Notes on editing a minibinder for a HigA-family antidote protein

The target is a bacterial addiction module antidote protein of the HigA family.

Target sequence: MSIRTEDLATMDFSDVATGEKLPPIHPGEILLEEFLKPMGITQYRLAKEIGVPQRRIGEIVAGKRAITADTGLRLSRFFGLNDSFWVGLQTDYDVEMARDKLADTLVAIQPWKENHQTFS

Starting minibinder sequence: MSHMHLSLLRMLADLADAAGLSSDDPEVATAARRVVEIVRQVRERGEGLTPRQRDVLIENGTVLRDAFDDAGEDTEAMVTDRLIRRLERLQ

This is the structural model for those sequences.
Amino acid sequence: MSIRTEDLATMDFSDVATGEKLPPIHPGEILLEEFLKPMGITQYRLAKEIGVPQRRIGEIVAGKRAITADTGLRLSRFFGLNDSFWVGLQTDYDVEMARDKLADTLVAIQPWKENHQTFS
Amino acid sequence: MSHMHLSLLRMLADLADAAGLSSDDPEVATAARRVVEIVRQVRERGEGLTPRQRDVLIENGTVLRDAFDDAGEDTEAMVTDRLIRRLERLQ
């Protein structure tokens, strides 16, 4: 099937929504399940190749440690991916986790533009 | 995983951007734009993936996977293929 470019601008790709929102996946689970396991790379081998302690990899994979910019760049280099690949996944995870916890709090915050409109 | 999480969709969009930037093939560029647009729609609705969105992602993700394969970008091809298989298992 082929969809022409102008059709993208007008096409509605959605129909009936499921209504259920799944929790975000920690990037360590993505690292383990989508990269290490399929590629046959052990956590020990990965830690050695990117020059970090093995315990750090284990904690990341277990979802107990965030991927920092330092570790993310090392992972991106090792896998041949763009520099922001892993940090981007971590950032999205952190934002989604925080949004879930702060839902009521965020609604109560008045945007500056709405709160400081010109008085007449 | 039997469900498609927003993190996995973000990953597919990142792969789509990479494929679109590195390829001269208009079909790849079009597929990349479709993938990015679907992820944008999902984010705006705040709801799960619809069957139509799934089908469009599978079709266009396959174009991206094949482009990565043709370019010898084995890691990207492998990850894209795994994401497509997850989409195929959604019901």

Both the structures and the effects on binding described here are computed, and no experiment has tested them.

The first round makes one edit, Met4Thr, near the start of the binder's first helix. In the starting design, which serves as the baseline, Met4 makes only slight contact with the target's Leu22. The edit underperforms the baseline in silico by a wide margin, and the baseline stays as it is. The model does not settle on a trustworthy placement for the edited binder, so there are no new contacts to read. Threonine is shorter and more polar than methionine, which may matter in a greasy spot, but the slight contact seen before does not explain so large a drop.

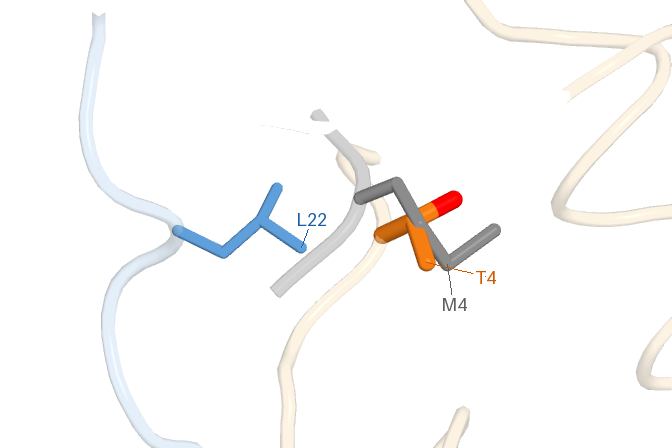
Close-up of Met4Thr with the target's Leu22 drawn; the old side chain is gray, the new one orange and the target blue. The close-ups each come from a single predicted structure, whose polar contacts are dashed; the discussion ignores those that don't recur across predictions.

Next comes Thr75Ile, on the binder's fourth helix, where Thr75 packs against the target's Phe35. With this edit the design ranks higher than the baseline, a plain gain, and Ile75 is carried forward. The isoleucine keeps Phe35 and also reaches the target's Met39 and Phe79. A likely reason is that a larger, fully nonpolar side chain suits these three nonpolar neighbors better than a small polar one.

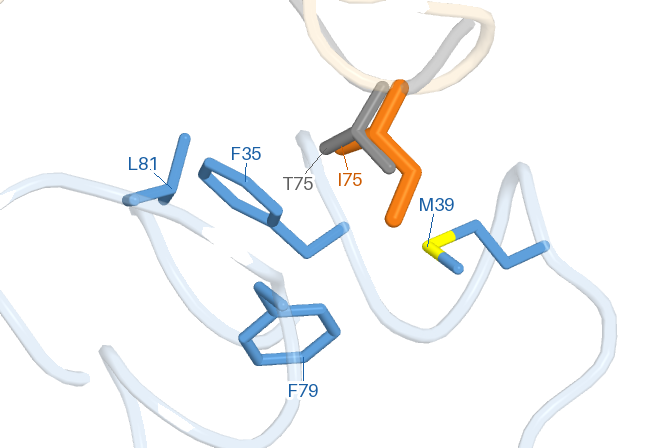
Close-up of Thr75Ile with the target's Phe35, Met39, Phe79 and Leu81.

Arg82Gln is the edit in the following round, also on the fourth helix. In the baseline, Arg82 forms a salt bridge with the target's Glu34, hydrogen-bonds to the backbone of Glu33 and packs on Pro38. Predicted binding is greatly reduced, so Arg82 stays. Gln82 still packs on Pro38 and hydrogen-bonds to the backbone of Glu34, and the binder's Arg52 gains a contact with the target's Met11. What is missing is the salt bridge: glutamine carries no charge to pair with Glu34, which probably accounts for at least part of the loss.

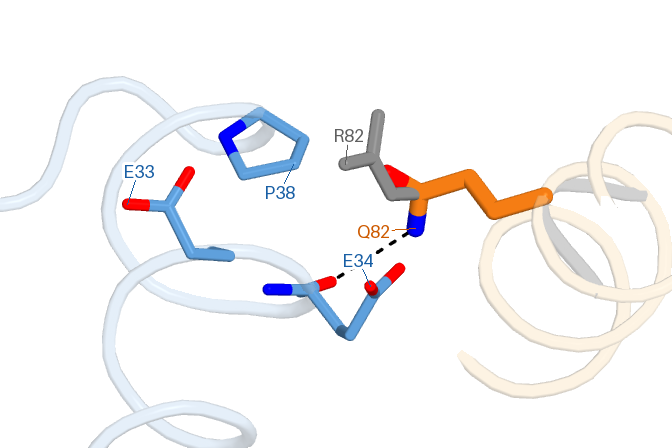
Close-up of Arg82Gln with the target's Glu33, Glu34 and Pro38, the old binder laid onto the new pose.

Two edits arrive together in this round, His3Leu/Gln53Met. His3, on the first helix, hydrogen-bonds to the backbone of the target's Glu20 and packs on Glu20 and Leu22. Gln53, on the third helix, has no steady contact with the target. The pair is predicted to be beneficial, again by a plain margin, and both edits join the baseline. Leu3 gives up Glu20 and keeps Leu22, while Met53 now packs on the target's Phe13 and Val16; the binder's Met1 also picks up Ala17. The added nonpolar contact may outweigh the lost hydrogen bond, though the pair does not show which edit matters more.

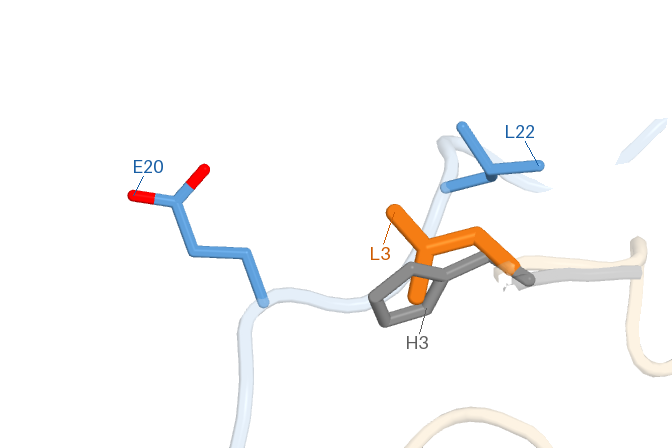
Close-up of His3Leu with the target's Glu20 and Leu22, the old binder laid onto the new pose.

Arg34Pro falls in the middle portion of the binder's second helix. Arg34 packs on the target's Ile3 and Leu8. Predicted affinity falls sharply, and the baseline keeps its arginine. Pro34 retains Ile3 but not Leu8, and contacts along the first helix rearrange: Met1 loses Ala17 and Leu3 loses Leu22, while His5 turns from Leu22 to Pro23. Since proline cannot supply the usual backbone hydrogen bond inside a helix, the edit may well disturb the helix itself, beyond any loss of side-chain contact.

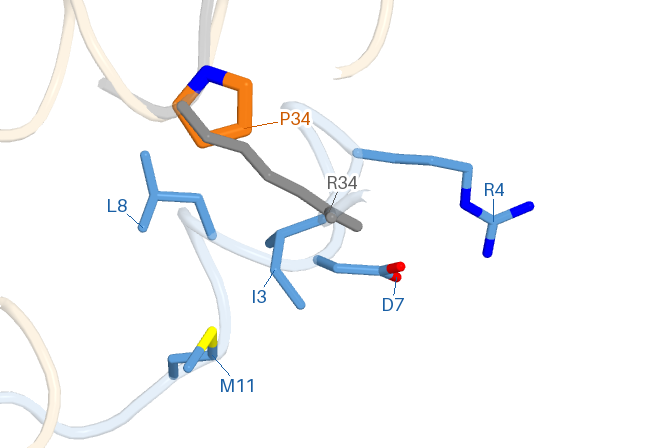
Close-up of Arg34Pro with the target's Ile3, Arg4, Asp7, Leu8 and Met11.

The next pair, Thr30Gln/Arg43Glu, also sits on the second helix. Thr30 has no steady contact with the target, whereas Arg43 forms a salt bridge with the target's Asp92. Together the edits are predicted to be strongly deleterious, and neither is kept. Gln30 only brushes the target's Arg4 and Thr5, and Glu43 holds nothing steadily. The binder's Arg10 gains a salt bridge with the target's Glu96 but loses its packing on Gly88 and Leu89. Reversing the charge at position 43, close to an acidic target residue, is a plausible cause, but the two edits are not tested apart.

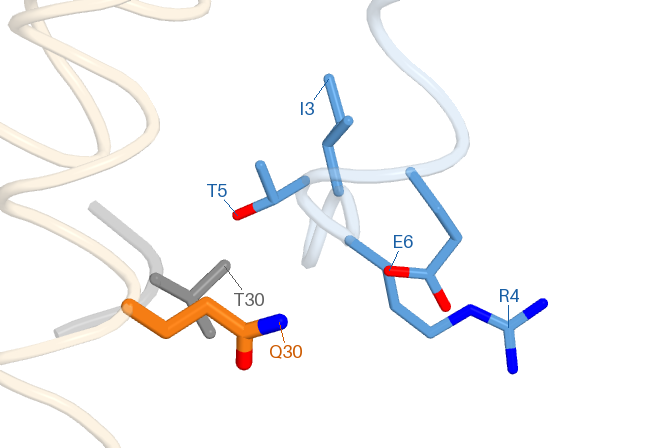
Close-up of Thr30Gln with the target's Ile3, Arg4, Thr5 and Glu6.

Glu47Leu/Arg82Gly combines a loop position with one on the fourth helix. Glu47 packs on the target's Ala17 and Thr18. Arg82 has the contacts described earlier: the salt bridge with Glu34, the hydrogen bond to the backbone of Glu33 and the packing on Pro38. The double edit ranks far lower than the baseline, which is left unchanged. No dependable pose emerges, so the new contacts cannot be described. Glycine has no side chain with which to replace the arginine's interactions, and that fits the earlier loss with glutamine, but the share due to Glu47Leu remains unknown.

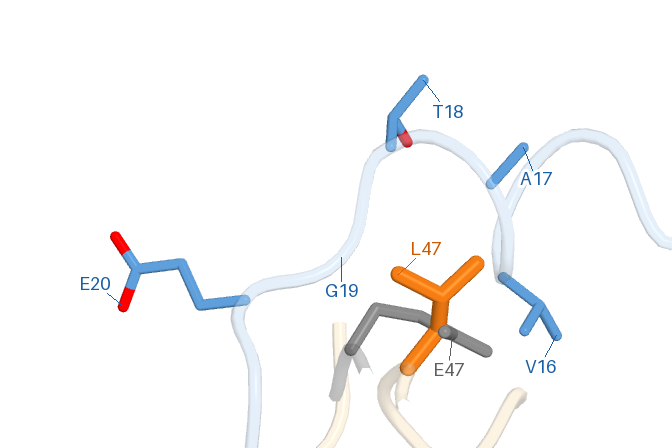
Close-up of Glu47Leu with the target's Val16, Ala17, Thr18, Gly19 and Glu20.

In this round the edits are Arg10Asn/Gly46Glu. Arg10, on the first helix, forms a salt bridge with the target's Asp92 and packs on Gly88, Leu89 and Asp92. Gly46, in the loop after the second helix, lightly touches the target's Lys21. Predicted binding is much reduced, and both original residues remain. Asn10 keeps just a light touch on Asp92, and Glu46 one on the target's Arg99. The binder's Arg43 loses its salt bridge with Asp92, and its Asp14 now lies near that same acidic residue. Losing positive charge around Asp92 may contribute, with the caveat that Gly46Glu changes at the same time.

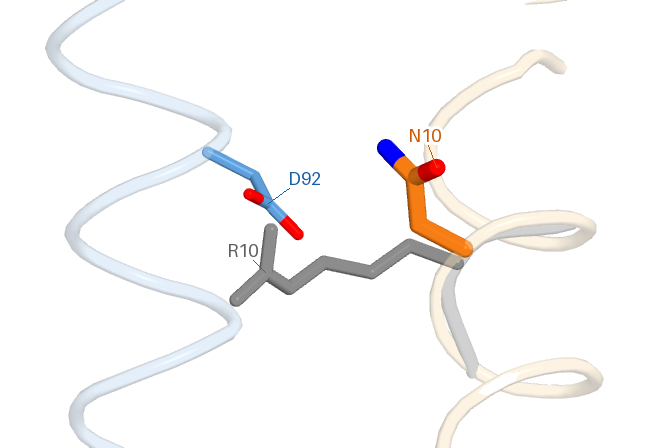
Close-up of Arg10Asn with the target's Asp92, the old binder laid onto the new pose.

Arg10Val/Leu15Phe places two edits on the first helix. Arg10 still has its salt bridge with the target's Asp92 and its packing on Gly88, Leu89 and Asp92, while Leu15 has no steady target contact. This pair outperforms the baseline in silico by a large margin, and Val10 and Phe15 are carried forward. The whole pose shifts. Val10 touches nothing steadily, but Phe15 packs on the target's Leu81 and Asn82, Ser2 gains Pro23 and Ile25, and Leu3 forms a backbone-to-backbone hydrogen bond with Pro23. Met1 and His5 lose contacts in exchange. The large aromatic ring at position 15 offers one likely reason, yet the shift and the paired edits prevent a firm assignment. The salt bridge from Arg10, at least, does not appear indispensable.

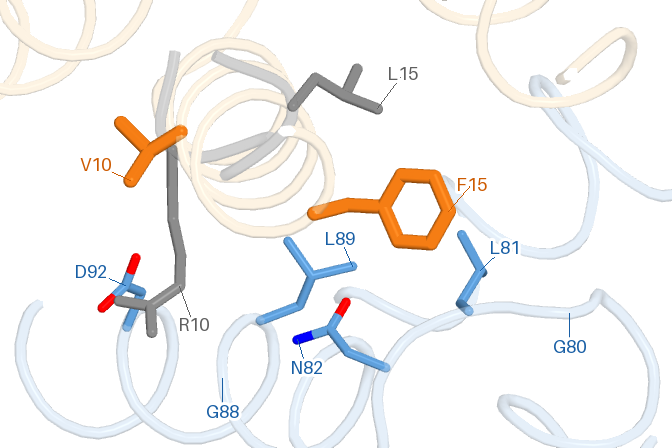
Close-up of Arg10Val/Leu15Phe with the target's Gly80, Leu81, Asn82, Gly88, Leu89 and Asp92.

Met4Thr returns in the new pose, now alongside Thr50Ser. Met4 packs on the target's Ile25, Pro27, Ile30, Leu89 and Tyr93. Thr50, in the loop before the third helix, hydrogen-bonds to the target's Asp15 and packs on Asp15, Val16 and Ala17. The pair is predicted to be highly deleterious, and the baseline keeps both residues. The pose moves again. Thr4 has only faint contact with Leu22 and Pro23, and Ser50 keeps Val16 alone. Swapping a long nonpolar side chain for a short polar one probably costs much of the packing at position 4, in line with the first round, although Thr50Ser may add to the loss.

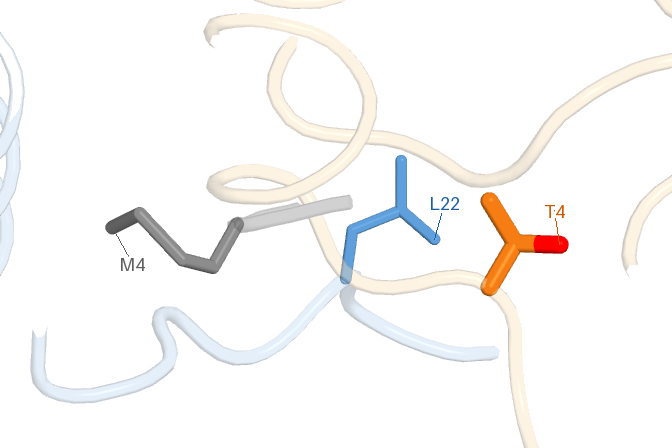
Close-up of Met4Thr with the target's Leu22, the old binder laid onto the new pose.

Leu49Phe/Pro51Arg changes the stretch leading into the third helix. Leu49 hydrogen-bonds to the target's Thr18 through its own backbone, including a backbone-to-backbone bond, and Pro51 packs on the same threonine. Predicted affinity drops steeply, and neither edit is adopted. Phe49 packs on the target's Leu22 and keeps one hydrogen bond from its backbone to Thr18, but the backbone-to-backbone bond is gone, and Arg51 hardly meets Thr18. The pose also shifts, with Leu3 losing Leu22 and its backbone bond to Pro23. The greater bulk of both new side chains may be hard to fit here; which one does the harm is unclear.

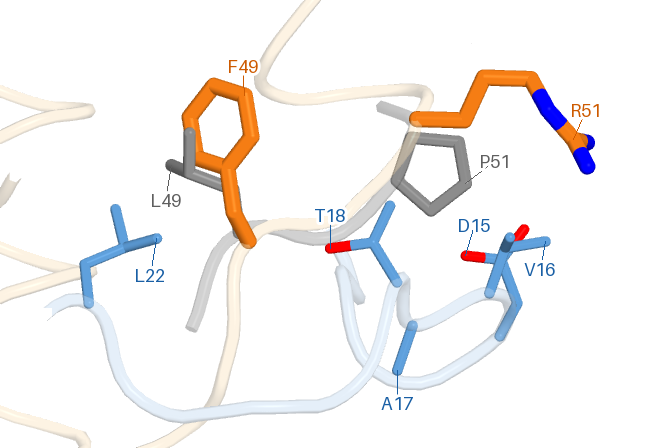
Close-up of Leu49Phe/Pro51Arg with the target's Asp15, Val16, Ala17, Thr18 and Leu22.

Phe15Tyr/Gly48Val revisits the first helix and adds a loop edit. Phe15 packs on the target's Leu81 and Asn82, and Gly48 lies lightly against Glu20 and Leu22. In silico the pair underperforms heavily, so Phe15 and Gly48 stay. Tyr15 retains Leu81 but not Asn82, and Val48 packs on the target's Gly19. Elsewhere Arg34 gains contacts with Ile3, while Leu3 loses Leu22, Met4 loses Pro27 and Ser7 loses Asp92. Tyrosine's extra polar hydroxyl may be unwelcome beside Leu81, but the bulkier loop residue could equally be responsible.

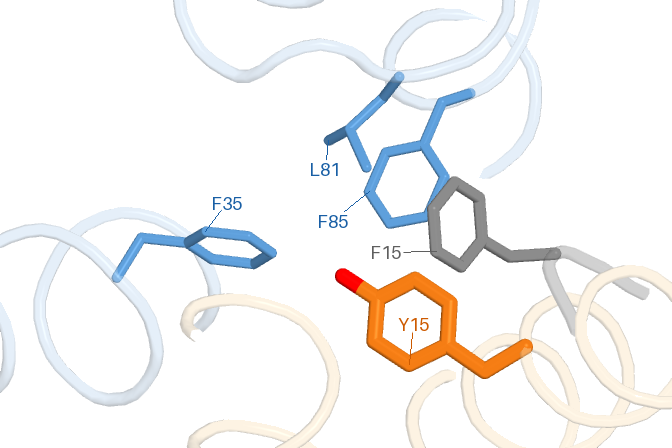
Close-up of Phe15Tyr with the target's Phe35, Leu81 and Phe85, the old binder laid onto the new pose.

The single edit Glu76Ala lies on the fourth helix, where Glu76 packs on the target's Leu81. Here the design ranks higher, by a plain margin, and Ala76 enters the baseline. Alanine makes no steady contact of its own, while the binder's Gln41 gains a hydrogen bond to the backbone of the target's Leu8. Removing a charged group from beside a nonpolar leucine may help, though the contacts alone do not settle it.

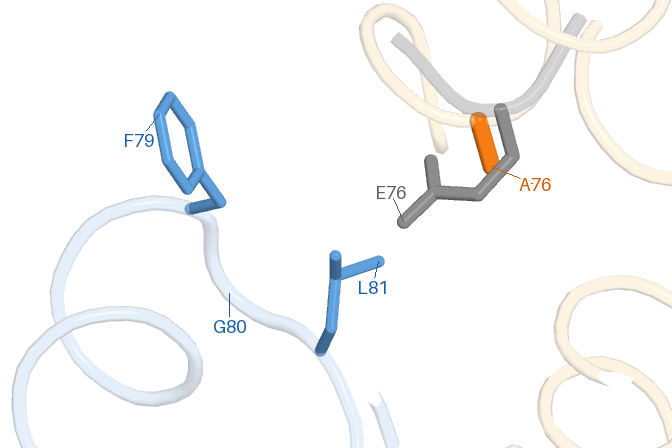
Close-up of Glu76Ala with the target's Phe79, Gly80 and Leu81.

Val42Arg/Val63Phe touches the second and third helices. Val42 lightly meets the target's Leu22, and Val63 has no steady target contact. Predicted binding is essentially unchanged, and the baseline is retained. Arg42 grazes Lys21 as well as Leu22, and Phe63 remains without steady contact, so little changes at the interface, in keeping with the flat result.

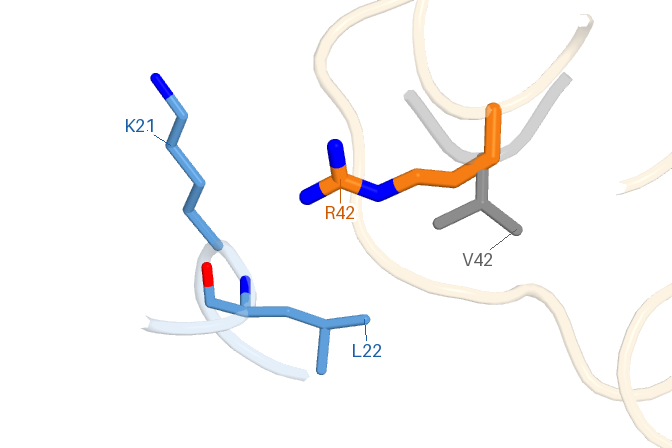
Close-up of Val42Arg with the target's Lys21 and Leu22.

With Val79Ile, the fourth helix is edited where Val79 packs on the target's Phe35. The edit is predicted to be neutral, and Val79 stays. Ile79 packs on Phe35 just as valine does, and Pro51 gains Thr18. The two side chains are similar in shape and both nonpolar, which probably explains the small effect.

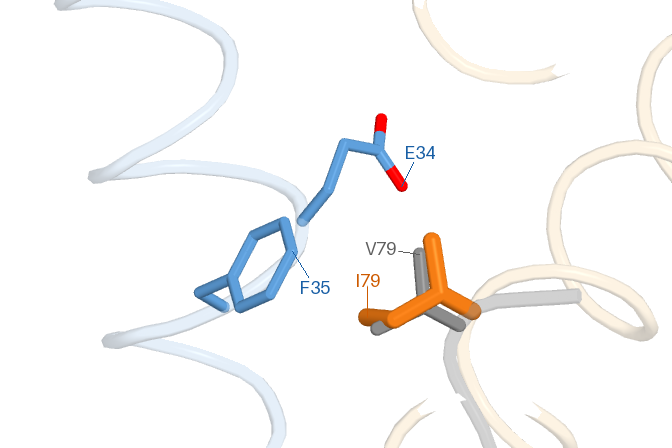
Close-up of Val79Ile with the target's Glu34 and Phe35.

Arg52Ala/Glu59Asp concerns the third helix. Arg52 packs on the target's Met11, and Glu59 just reaches Met1 and Ser2. The pair ranks level with the baseline and is not carried forward. Ala52 has a faint contact with Phe13, Asp59 has none that lasts, and the binder's Ser2 loses Pro23. These contacts look peripheral, as their loss makes no clear difference to the prediction.

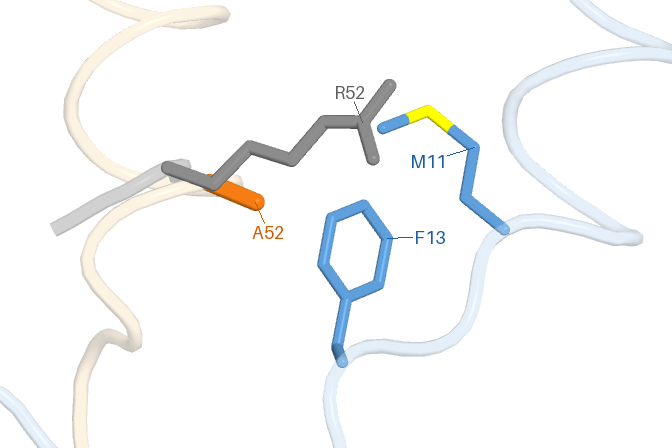
Close-up of Arg52Ala with the target's Met11 and Phe13.

The best design overall is therefore the baseline set by Glu76Ala. It carries His3Leu, Arg10Val, Leu15Phe, Gln53Met, Thr75Ile and Glu76Ala, and is predicted to bind far better than the starting design.

Final binder sequence: MSLMHLSLLVMLADFADAAGLSSDDPEVATAARRVVEIVRQVRERGEGLTPRMRDVLIENGTVLRDAFDDAGEDIAAMVTDRLIRRLERLQ

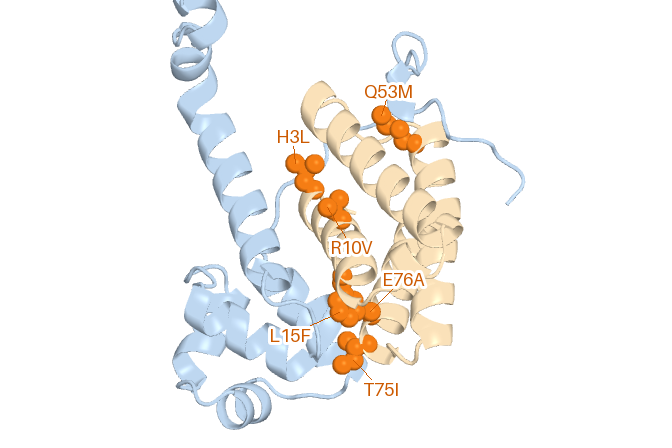
The whole final complex, with the target in pale blue, the binder in pale orange and the side chains that differ from the start as orange spheres.

Taken together, the predictions favor a binder that lays a nonpolar first helix along this target. Position 4 calls for a long nonpolar side chain such as methionine, set among Ile25, Pro27, Ile30, Leu89 and Tyr93 of the target; threonine there does badly both alone and in a pair. Leu8 and Met11 of the binder continue that greasy surface toward the target's Phe85 and Leu89, though neither is varied here. Phenylalanine at position 15 and leucine at position 3 belong to favored combinations, so their separate worth is less certain. On the fourth helix, position 75 favors a bulky nonpolar residue against Phe35, Met39 and Phe79, position 79 accepts valine or isoleucine, and position 76 does better with small alanine than with glutamate.

Charge is favored in particular places. Arginine at position 82 should be kept to pair with the target's Glu34: glutamine alone is costly, and glycine fares badly in a pair. Near Asp92, adding negative charge looks risky, but an arginine at position 10 is not essential. The predictions also advise against proline within the second helix at position 34, and suggest caution with bulky replacements in the loop around positions 48 to 51, where the paired edits leave the exact culprit open.